# Reading mutations at a nanobody–peptidase interface

The target is a peptidase A2 domain-containing protein from Chloroflexota, possibly one domain of a longer chain.

Target sequence: MSTYDTTYDPPAPVLDVTVTSVVNRRRSLRALLDTGSDITAIPHSLMERLQLYPIGRLQLEDVEATTRMVLTYAVQLTIGDLSIPRLEVILTGLDFAVIGRDVLNRLYLLLNGPELDFHLETTPFLSPKDPNVD

Starting nanobody: EVQLVESGGGLVQPGGSLRLSCAASGFTESVYYESWVRQAPGKGLEWVSYISESGGYINYADSVKGRFTISRDNSKNTLYLQMNSLRAEDTASYYCARELIGIIPYVVWGQGTLVTVSS

A model of the two together, with the target as the first chain:
């Protein structure tokens, strides 16, 4: 169980993750869980600290339907119990990471908004009284 | 309107040198990185080198380390690539690129300049 970060307004599901580059440099940082993002983004400020270099490119479409070319980077991402040894990410000008559906679709996420807590697991949440979940 | 214009390409013999320039104009946004990217005929893009906005971080592809040097003259708003000890495999179109600051940084490219390394 993790608590929402109340420094966000409104409060948000944020946790620490570890990003490791292909040259085995690593940093831990805050990451926002964002089901609205297609692809995971990490802070551009990590580029020097982790010695990142581009491995690819893709076109992103913003809300105004303008497409833009962005560069992609390979990292290892550790989030909770999940470790992804080669994740292709983009960079963001924000000072925290944004965990998109490329990662979240590998996890079970329960958002308990009324209590401002959440659970992130690698295995399904159990329902011991549901005979059909066997 | 924003523009990046590369120049300095041409035909050169193996072992020779060239200096590429990239003149930037029309940019009002701050820049994260400037870089050189190349594309050999029939191949994909290869990142060559980049330099941070401050100039404090510089990196090179392994294939060009020790032979190529990236630099920038802020007074002329111009990025350079000094290419020494050129080899046939350096033959490519060379593009400069700027990565602009933003929540989602994006890249603006130039038109490219052709470098041919041949006897």
């Amino acid at each position: 169980m993790s608590t929402y970060d109340t420094t966000y307004d409104p409060p948000a599901p944020v946790l620490d993750v570890t990003v490791t580059s292909v040259v085995n440099r690593r940093r831990s940082l805050r990451a926002l869980l964002d089901t609205g993002s297609d692809i995971t983004a990490i802070p551009h400020s990590l580029m020097e600290r982790l010695q990142l270099y581009p491995i690819g490119r893709l076109q992103l479409e913003d809300v105004e339907a303008t497409t833009r070319m962005v560069l992609t980077y390979a990292v290892q991402l550790t989030i909770g119990d999940l470790s992804i040894p080669r994740l292709e990410v983009i960079l963001t000008g924000l000072d925290f990471a944004v965990i998109g559906r490329d990662v979240l679709n590998r996890l079970y996420l329960l958002l308990n908004g009324p209590e401002l807590d959440f659970h992130l697991e690698t295995t399904p949440f159990l329902s011991p009284k549901d005979p059909n979940v066997d | 309107e924003v523009q990046l214009v590369e120049s300095g390409g041409g035909l050169v013999q193996p072992g020779g040198s060239l200096r590429l320039s990239c003149a930037a104009s029309g940019f009002t946004e701050s820049v994260y990185y400037e870089s050189w990217v190349r594309q050999a005929p029939g191949k994909g893009l290869e990142w060559v080198s980049y330099i941070s906005e401050s100039g404090g971080y510089i990196n090179y592809a392994d294939s060009v380390k020790g032979r190529f040097t990236i630099s920038r003259d802020n007074s002329k708003n111009t990025l350079y690539l000094q290419m020494n000890s050129l080899r046939a495999e350096d033959t490519a179109s060379y593009y400069c690129a700027r990565e602009l600051i933003g929540i989602i940084p994006y890249v603006v490219w130039g038109q490219g300049t052709l470098v041919t390394v041949s006897s």

The target site spans a helix bearing His44, Met47 and Glu48, strands including Arg68 to Leu71 and Ile90 to Thr92, and neighboring loops. Numbering is sequential along each chain, not by an antibody scheme, and all mutations are in the binder. Nothing was measured in the lab: all structures and outcomes here are computational predictions.

## 1. What follows from Ser52→Gln, Ile103→Leu and Pro105→Lys?

This variant is less likely to bind than the start, by the model. Originally, Ser52 hydrogen-bonds to target Glu48, while CDR3 residues Ile103 and Pro105 cover target His44 and Leu91 to Leu94. The variant has no reliable placement, so no single mutation can be blamed.

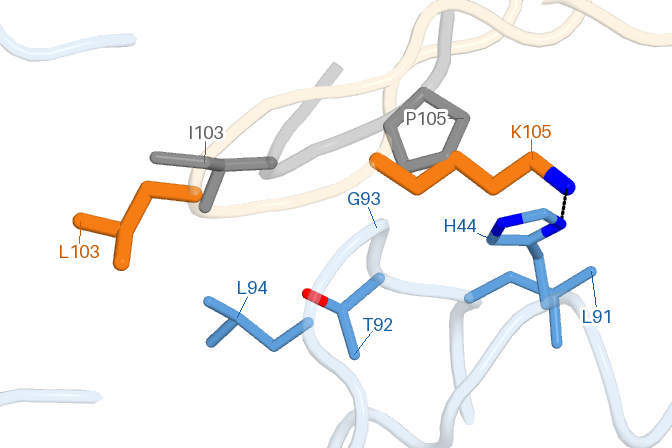
Pro105→Lys and Ile103→Leu near target His44 and Leu91 to Leu94, with old side chains gray, new ones orange and target residues blue. In every panel, a dashed line is a polar contact in that particular model; the text counts only contacts that most of the models share.

## 2. How do Gly56→Tyr, Tyr57→Leu and Gly102→His fare?

Together they are expected to reduce affinity. In CDR2, Gly56 has no lasting contact and Tyr57 rests against target Glu48; in CDR3, Gly102 pairs its backbone with target Gly93. Replacing glycines restricts loop shapes, which may matter, but the new pose is too uncertain to interpret.

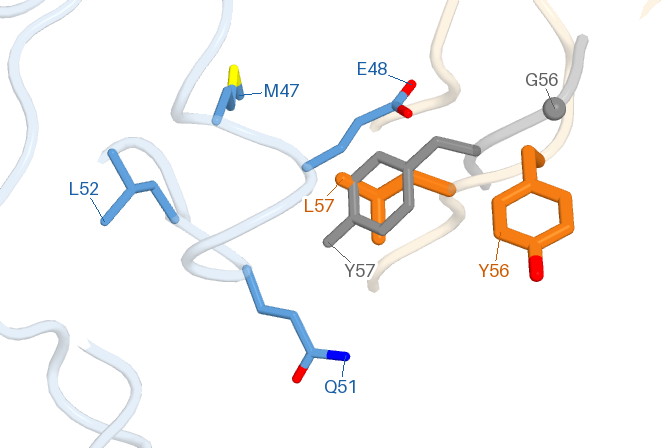
Tyr57→Leu and Gly56→Tyr beside target Met47, Glu48, Gln51 and Leu52.

## 3. What does Pro105→Tyr do alone?

It is predicted to be damaging. Proline fits against target His44, Leu91 and Thr92, whereas tyrosine yields no dependable pose. The position may need proline's compactness or its stiffening of the loop, which lysine also lacks.

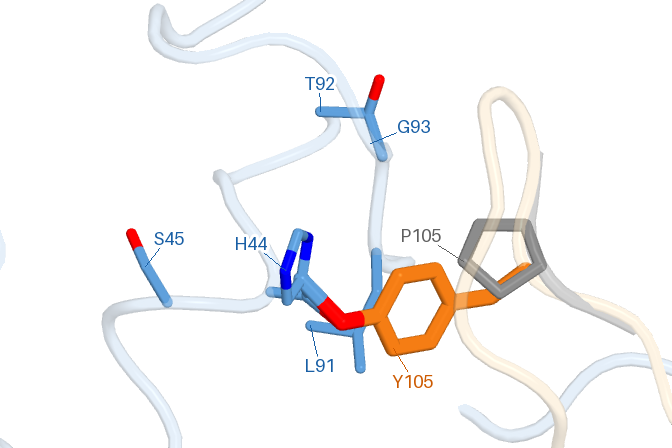
Pro105→Tyr among target His44, Ser45, Leu91, Thr92 and Gly93.

## 4. What is the effect of Val31→Leu?

The mutation is predicted to stabilize the complex greatly and is carried forward. Valine makes no consistent contact from CDR1, but the longer leucine reaches target His44. Binder Tyr32 leaves that histidine, while Tyr33 gains hydrogen bonds to its side chain and backbone.

Binder Tyr50 switches its hydrogen bond from the target's Leu52 backbone to Tyr73, and Pro105 loses touch with target Thr92. The extra reach probably helps reseat the wider interface.

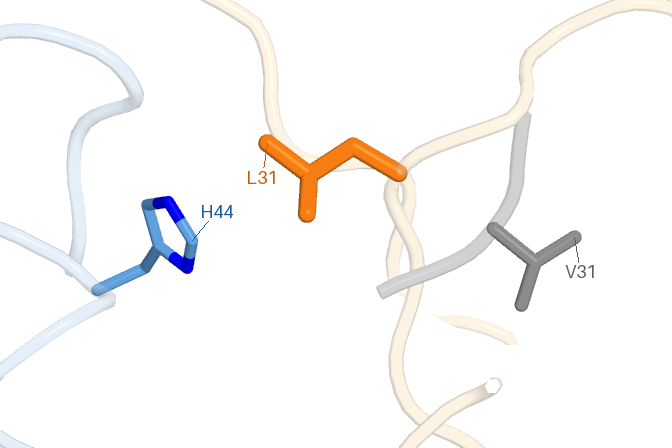
Val31→Leu next to target His44.

## 5. What comes of Leu31→Gly, Tyr33→Leu and Tyr57→Leu?

Affinity is expected to fall sharply from the best design so far. There, Leu31 and Tyr33 hold target His44, and Tyr57 lies along target Met47, Glu48 and Gln51, hydrogen-bonding to the Leu52 backbone. Removing the leucine side chain and both aromatic rings plausibly loosens this grip, and no credible pose emerges.

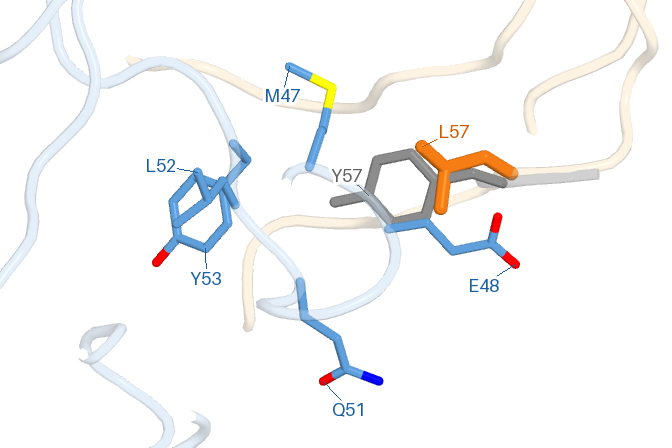
Tyr57→Leu beside target Met47, Glu48 and Gln51 to Tyr53.

## 6. How does the complex respond to Leu31→Asn, Glu34→Asp and Glu99→Phe?

The set is predicted to be strongly destabilizing. Leu31 touches target His44, Glu34 has no stable contact, and CDR3's Glu99 hydrogen-bonds to target Tyr73 and the Leu71 backbone. Phenylalanine cannot replace those bonds, although the unresolved pose leaves each mutation's share unknown.

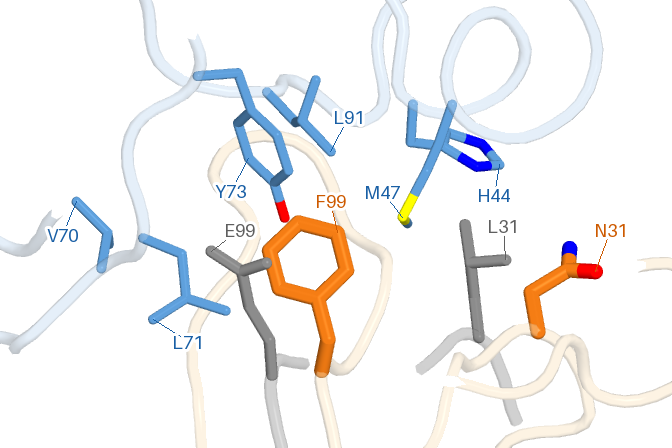
Glu99→Phe and Leu31→Asn near target His44, Leu71 and Tyr73.

## 7. What does Leu100→Val change?

It is predicted to be advantageous, giving a new best design so far. Neither residue steadily touches the target, so contacts do not explain the gain. Branched valine might favor a useful CDR3 shape.

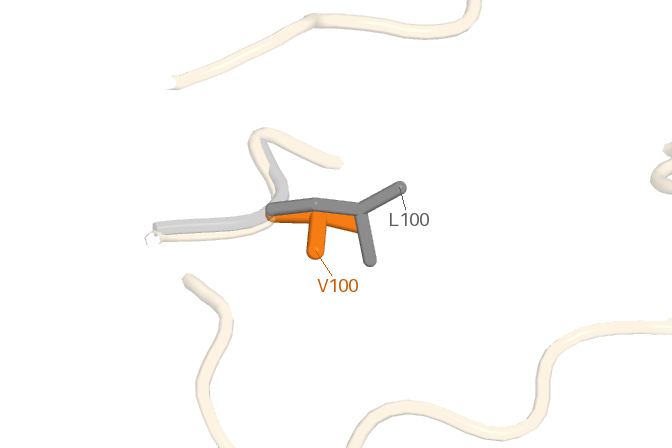
Leu100→Val, with no target residue close enough to be drawn.

## 8. What happens with Tyr33→Leu, Tyr57→Ile and Ile103→Leu?

By the model, this variant is far less likely to bind. Aliphatic side chains cannot reproduce the tyrosines' hydrogen bonds to target His44 and Leu52, and the Ile103 side chain resting on target Leu94 changes shape too. With no trustworthy pose, these effects cannot be separated.

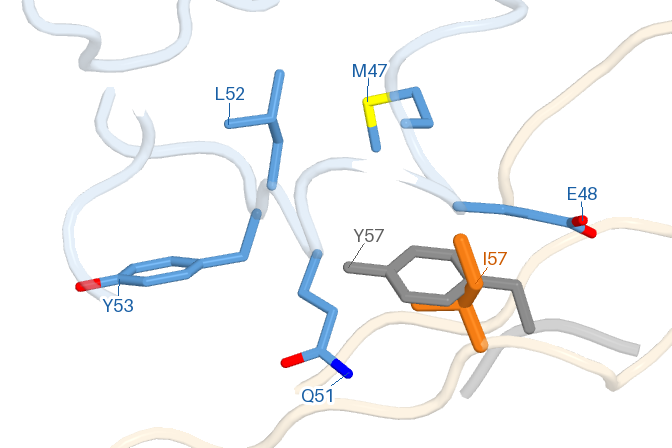
Tyr57→Ile beside target Met47, Glu48 and Gln51 to Tyr53.

## 9. Where do Tyr50→Phe, Glu99→Val and Gly102→Asp lead?

They are predicted to be very damaging. Tyr50 in CDR2 and Glu99 both hydrogen-bond to target Tyr73, which neither replacement side chain can do. Aspartate also adds charge where Gly102 meets target Gly93. The model finds no convincing placement, so the cause stays open.

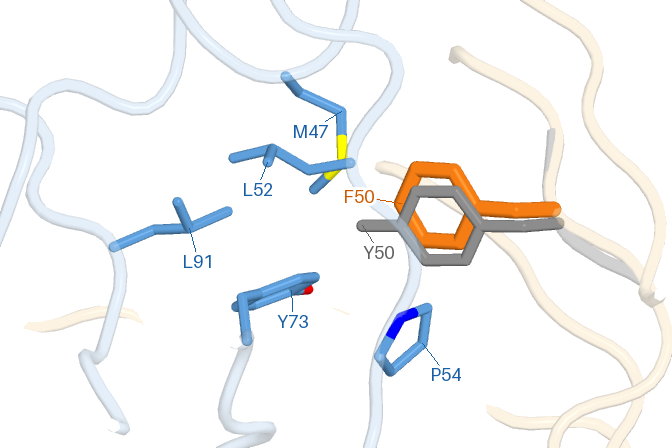
Tyr50→Phe among target Met47, Leu52, Pro54, Tyr73 and Leu91.

## 10. What difference does Gly102→Ser make?

Serine is predicted to be tolerated, with essentially no change, and is not adopted. Both residues bond to target Gly93 backbone to backbone, an interaction that evidently does not require glycine.

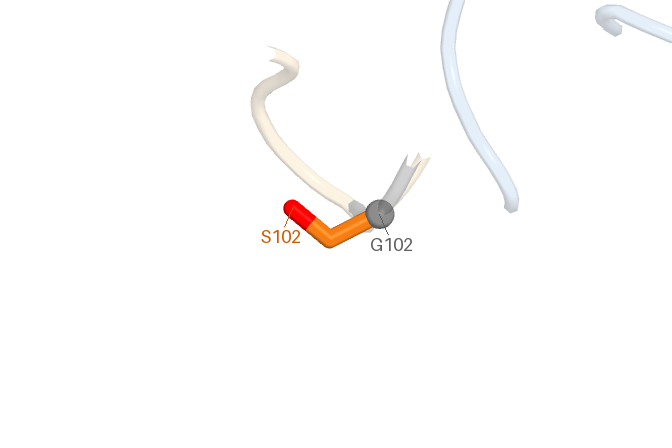
Gly102→Ser, with no target residue near enough to show.

## 11. How do Leu31→Asn, Glu99→Leu and Gly102→Lys combine?

A large loss of affinity is expected. Asn31 only grazes target His44, and Leu99 brushes target Leu71 and Tyr73 without glutamate's hydrogen bonds. Lys102 keeps the backbone bond to target Gly93, suggesting the trouble lies at 31 or 99. Binder Tyr50 and Tyr57 also lose hydrogen bonds, despite small contact gains by Ile103 and Pro105.

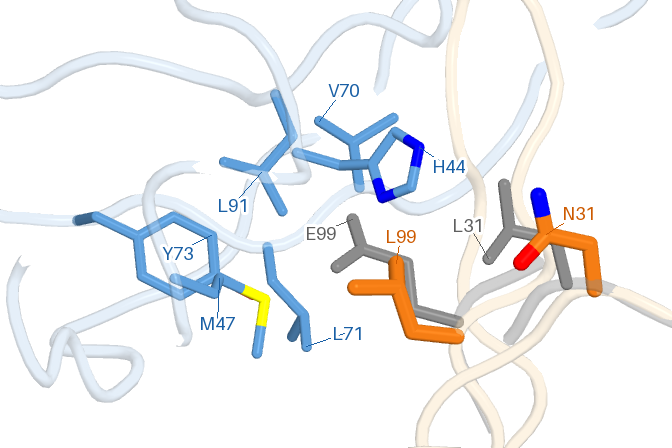
Glu99→Leu and Leu31→Asn near target His44, Leu71 and Tyr73.

## 12. What results from Tyr33→Gln?

This single mutation is predicted to destabilize the complex severely. Tyrosine hydrogen-bonds to target His44 and lies against it and Met47; glutamine instead bonds to target Tyr73. Binder Ser52 gains a bond to target Glu48, while Tyr50 loses its own to Tyr73. Polarity alone apparently cannot replace a ring that both fills space and positions a hydroxyl.

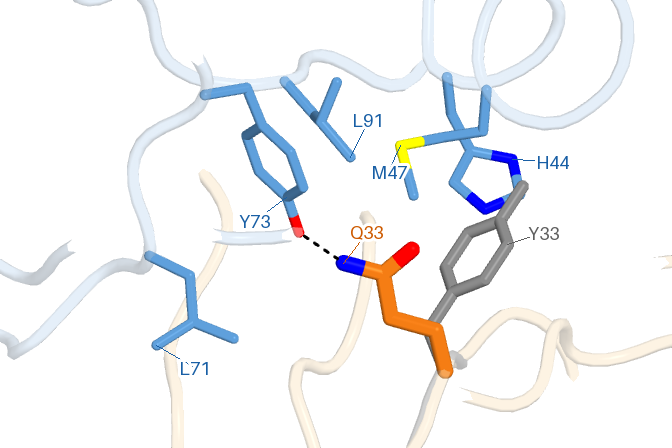
Tyr33→Gln among target His44, Met47, Leu71, Tyr73 and Leu91.

## 13. What do Leu31→Asn, Ser54→Thr and Glu99→Ile bring?

Binding becomes much less likely, by the model, and no pose is well defined. Ser54 has no regular contact to lose. The other mutations again replace the leucine on target His44 and the glutamate bonded to target Leu71 and Tyr73, making them the likelier causes.

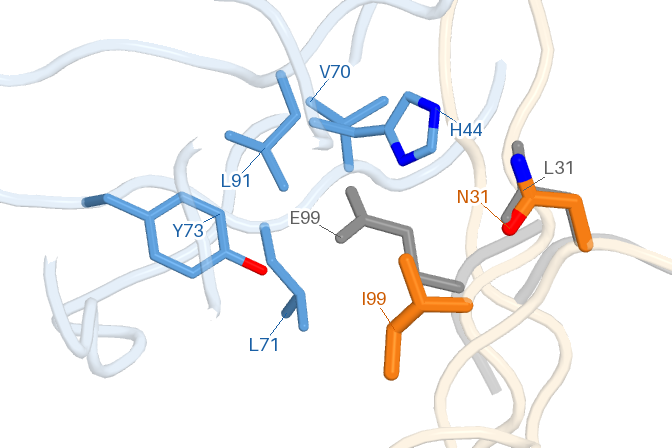
Glu99→Ile and Leu31→Asn near target His44, Leu71 and Tyr73.

## 14. What is the outcome of Tyr57→Arg?

It is expected to reduce affinity substantially. Arginine still touches target Glu48 and bonds to its backbone, but gives up tyrosine's contacts with target Met47, Gln51 and Leu52. It also approaches the like-charged target Arg25, and binder Tyr50 loses its bond to target Tyr73. Lost packing and repulsion probably both contribute.

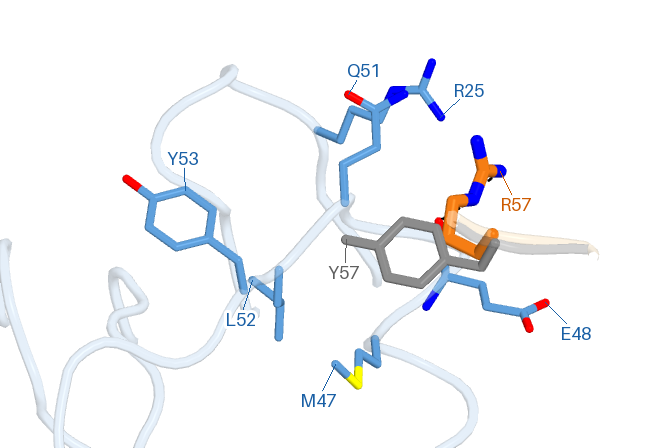
Tyr57→Arg near target Arg25, Met47, Glu48 and Leu52.

## 15. What does Ile103→Val alter?

The mutation is predicted to be neutral, so isoleucine stays. Valine preserves both the backbone hydrogen bond to target Thr92 and the packing against target Leu94. Isoleucine's extra carbon seems dispensable.

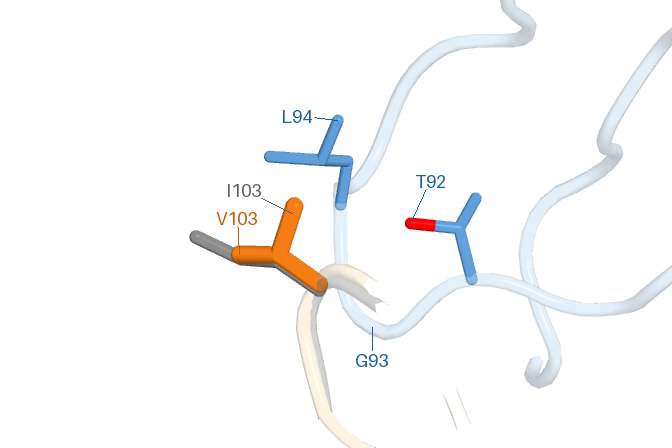
Ile103→Val beside target Thr92, Gly93 and Leu94.

## 16. What happens under Ser35→Thr, Tyr50→Asp and Gly102→Lys?

The combination is expected to enhance affinity and becomes the best design so far. Thr35 lightly touches target Pro54 and Leu71, where serine made no steady contact. Asp50 surrenders tyrosine's packing and its bond to target Tyr73, merely skimming Met47 and Leu52 to Pro54. Lys102 retains the backbone bond to target Gly93.

Binder Tyr33 shifts its packing from target His44 to Leu91. Framework Trp47 moves from target Gly56 and Leu71 to Tyr53, and framework Trp109 picks up Leu71. This repacking may explain the gain, but no mutation can take the credit alone.

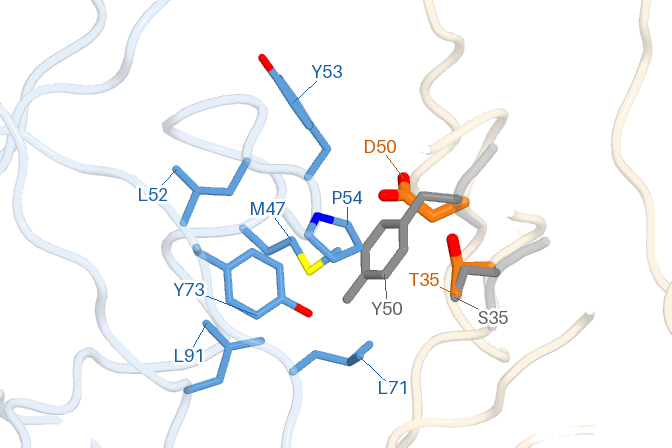
Tyr50→Asp and Ser35→Thr near target Met47, Pro54, Leu71 and Tyr73.

## 17. How do Leu31→Val, Tyr57→Phe and Ile103→Arg turn out?

They are predicted to be highly damaging, leaving the binder without a settled pose. Valine undoes the extension toward target His44, phenylalanine lacks the hydroxyl for bonding to target Leu52, and arginine puts a charge where isoleucine meets greasy target Leu94. Any of these could contribute.

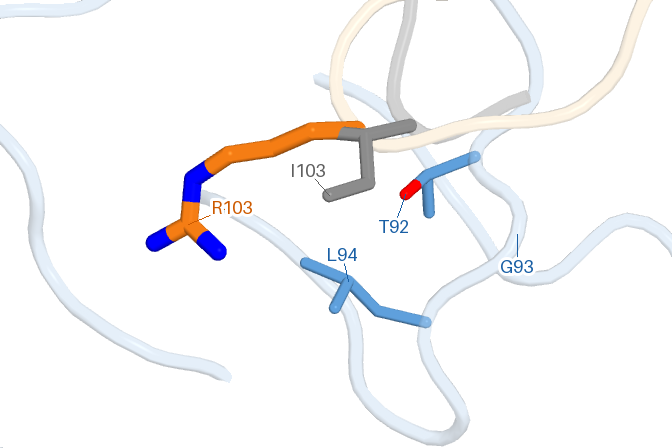
Ile103→Arg beside target Thr92, Gly93 and Leu94.

## What this target wants from a binder

Variant 16 is the overall best, carrying Val31→Leu, Ser35→Thr, Tyr50→Asp, Leu100→Val and Gly102→Lys. Its interface is confidently modelled, and it is predicted to bind far better than the start.

Final sequence: EVQLVESGGGLVQPGGSLRLSCAASGFTESLYYETWVRQAPGKGLEWVSDISESGGYINYADSVKGRFTISRDNSKNTLYLQMNSLRAEDTASYYCAREVIKIIPYVVWGQGTLVTVSS

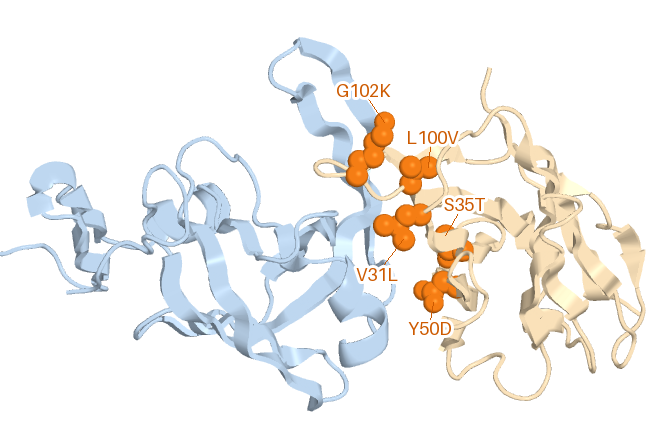
The final complex, with the target pale blue, the binder pale orange and side chains that differ from the start as orange spheres.

At the target helix, the predictions favor leucine at binder position 31 to reach His44, and tyrosines at 33 and 57 to combine packing with hydrogen bonds. Binder Glu99 bonds to target Leu71 and Tyr73; every variant replacing it fares much worse, though it is never mutated alone.

CDR3 makes backbone hydrogen bonds to target Arg68, Met69, Thr92 and Gly93, supported by hydrophobic packing and the framework tryptophans at 47 and 109. The predictions favor valine at 100, isoleucine or valine at 103 and proline at 105. Position 102 accepts glycine, serine or, in combination, lysine, and Tyr50 can give way to aspartate alongside Thr35 and Lys102.

The predictions argue against shortening Leu31, trading Tyr33 for glutamine, placing a bulky ring at 105, or putting a positive charge at 57 near target Arg25.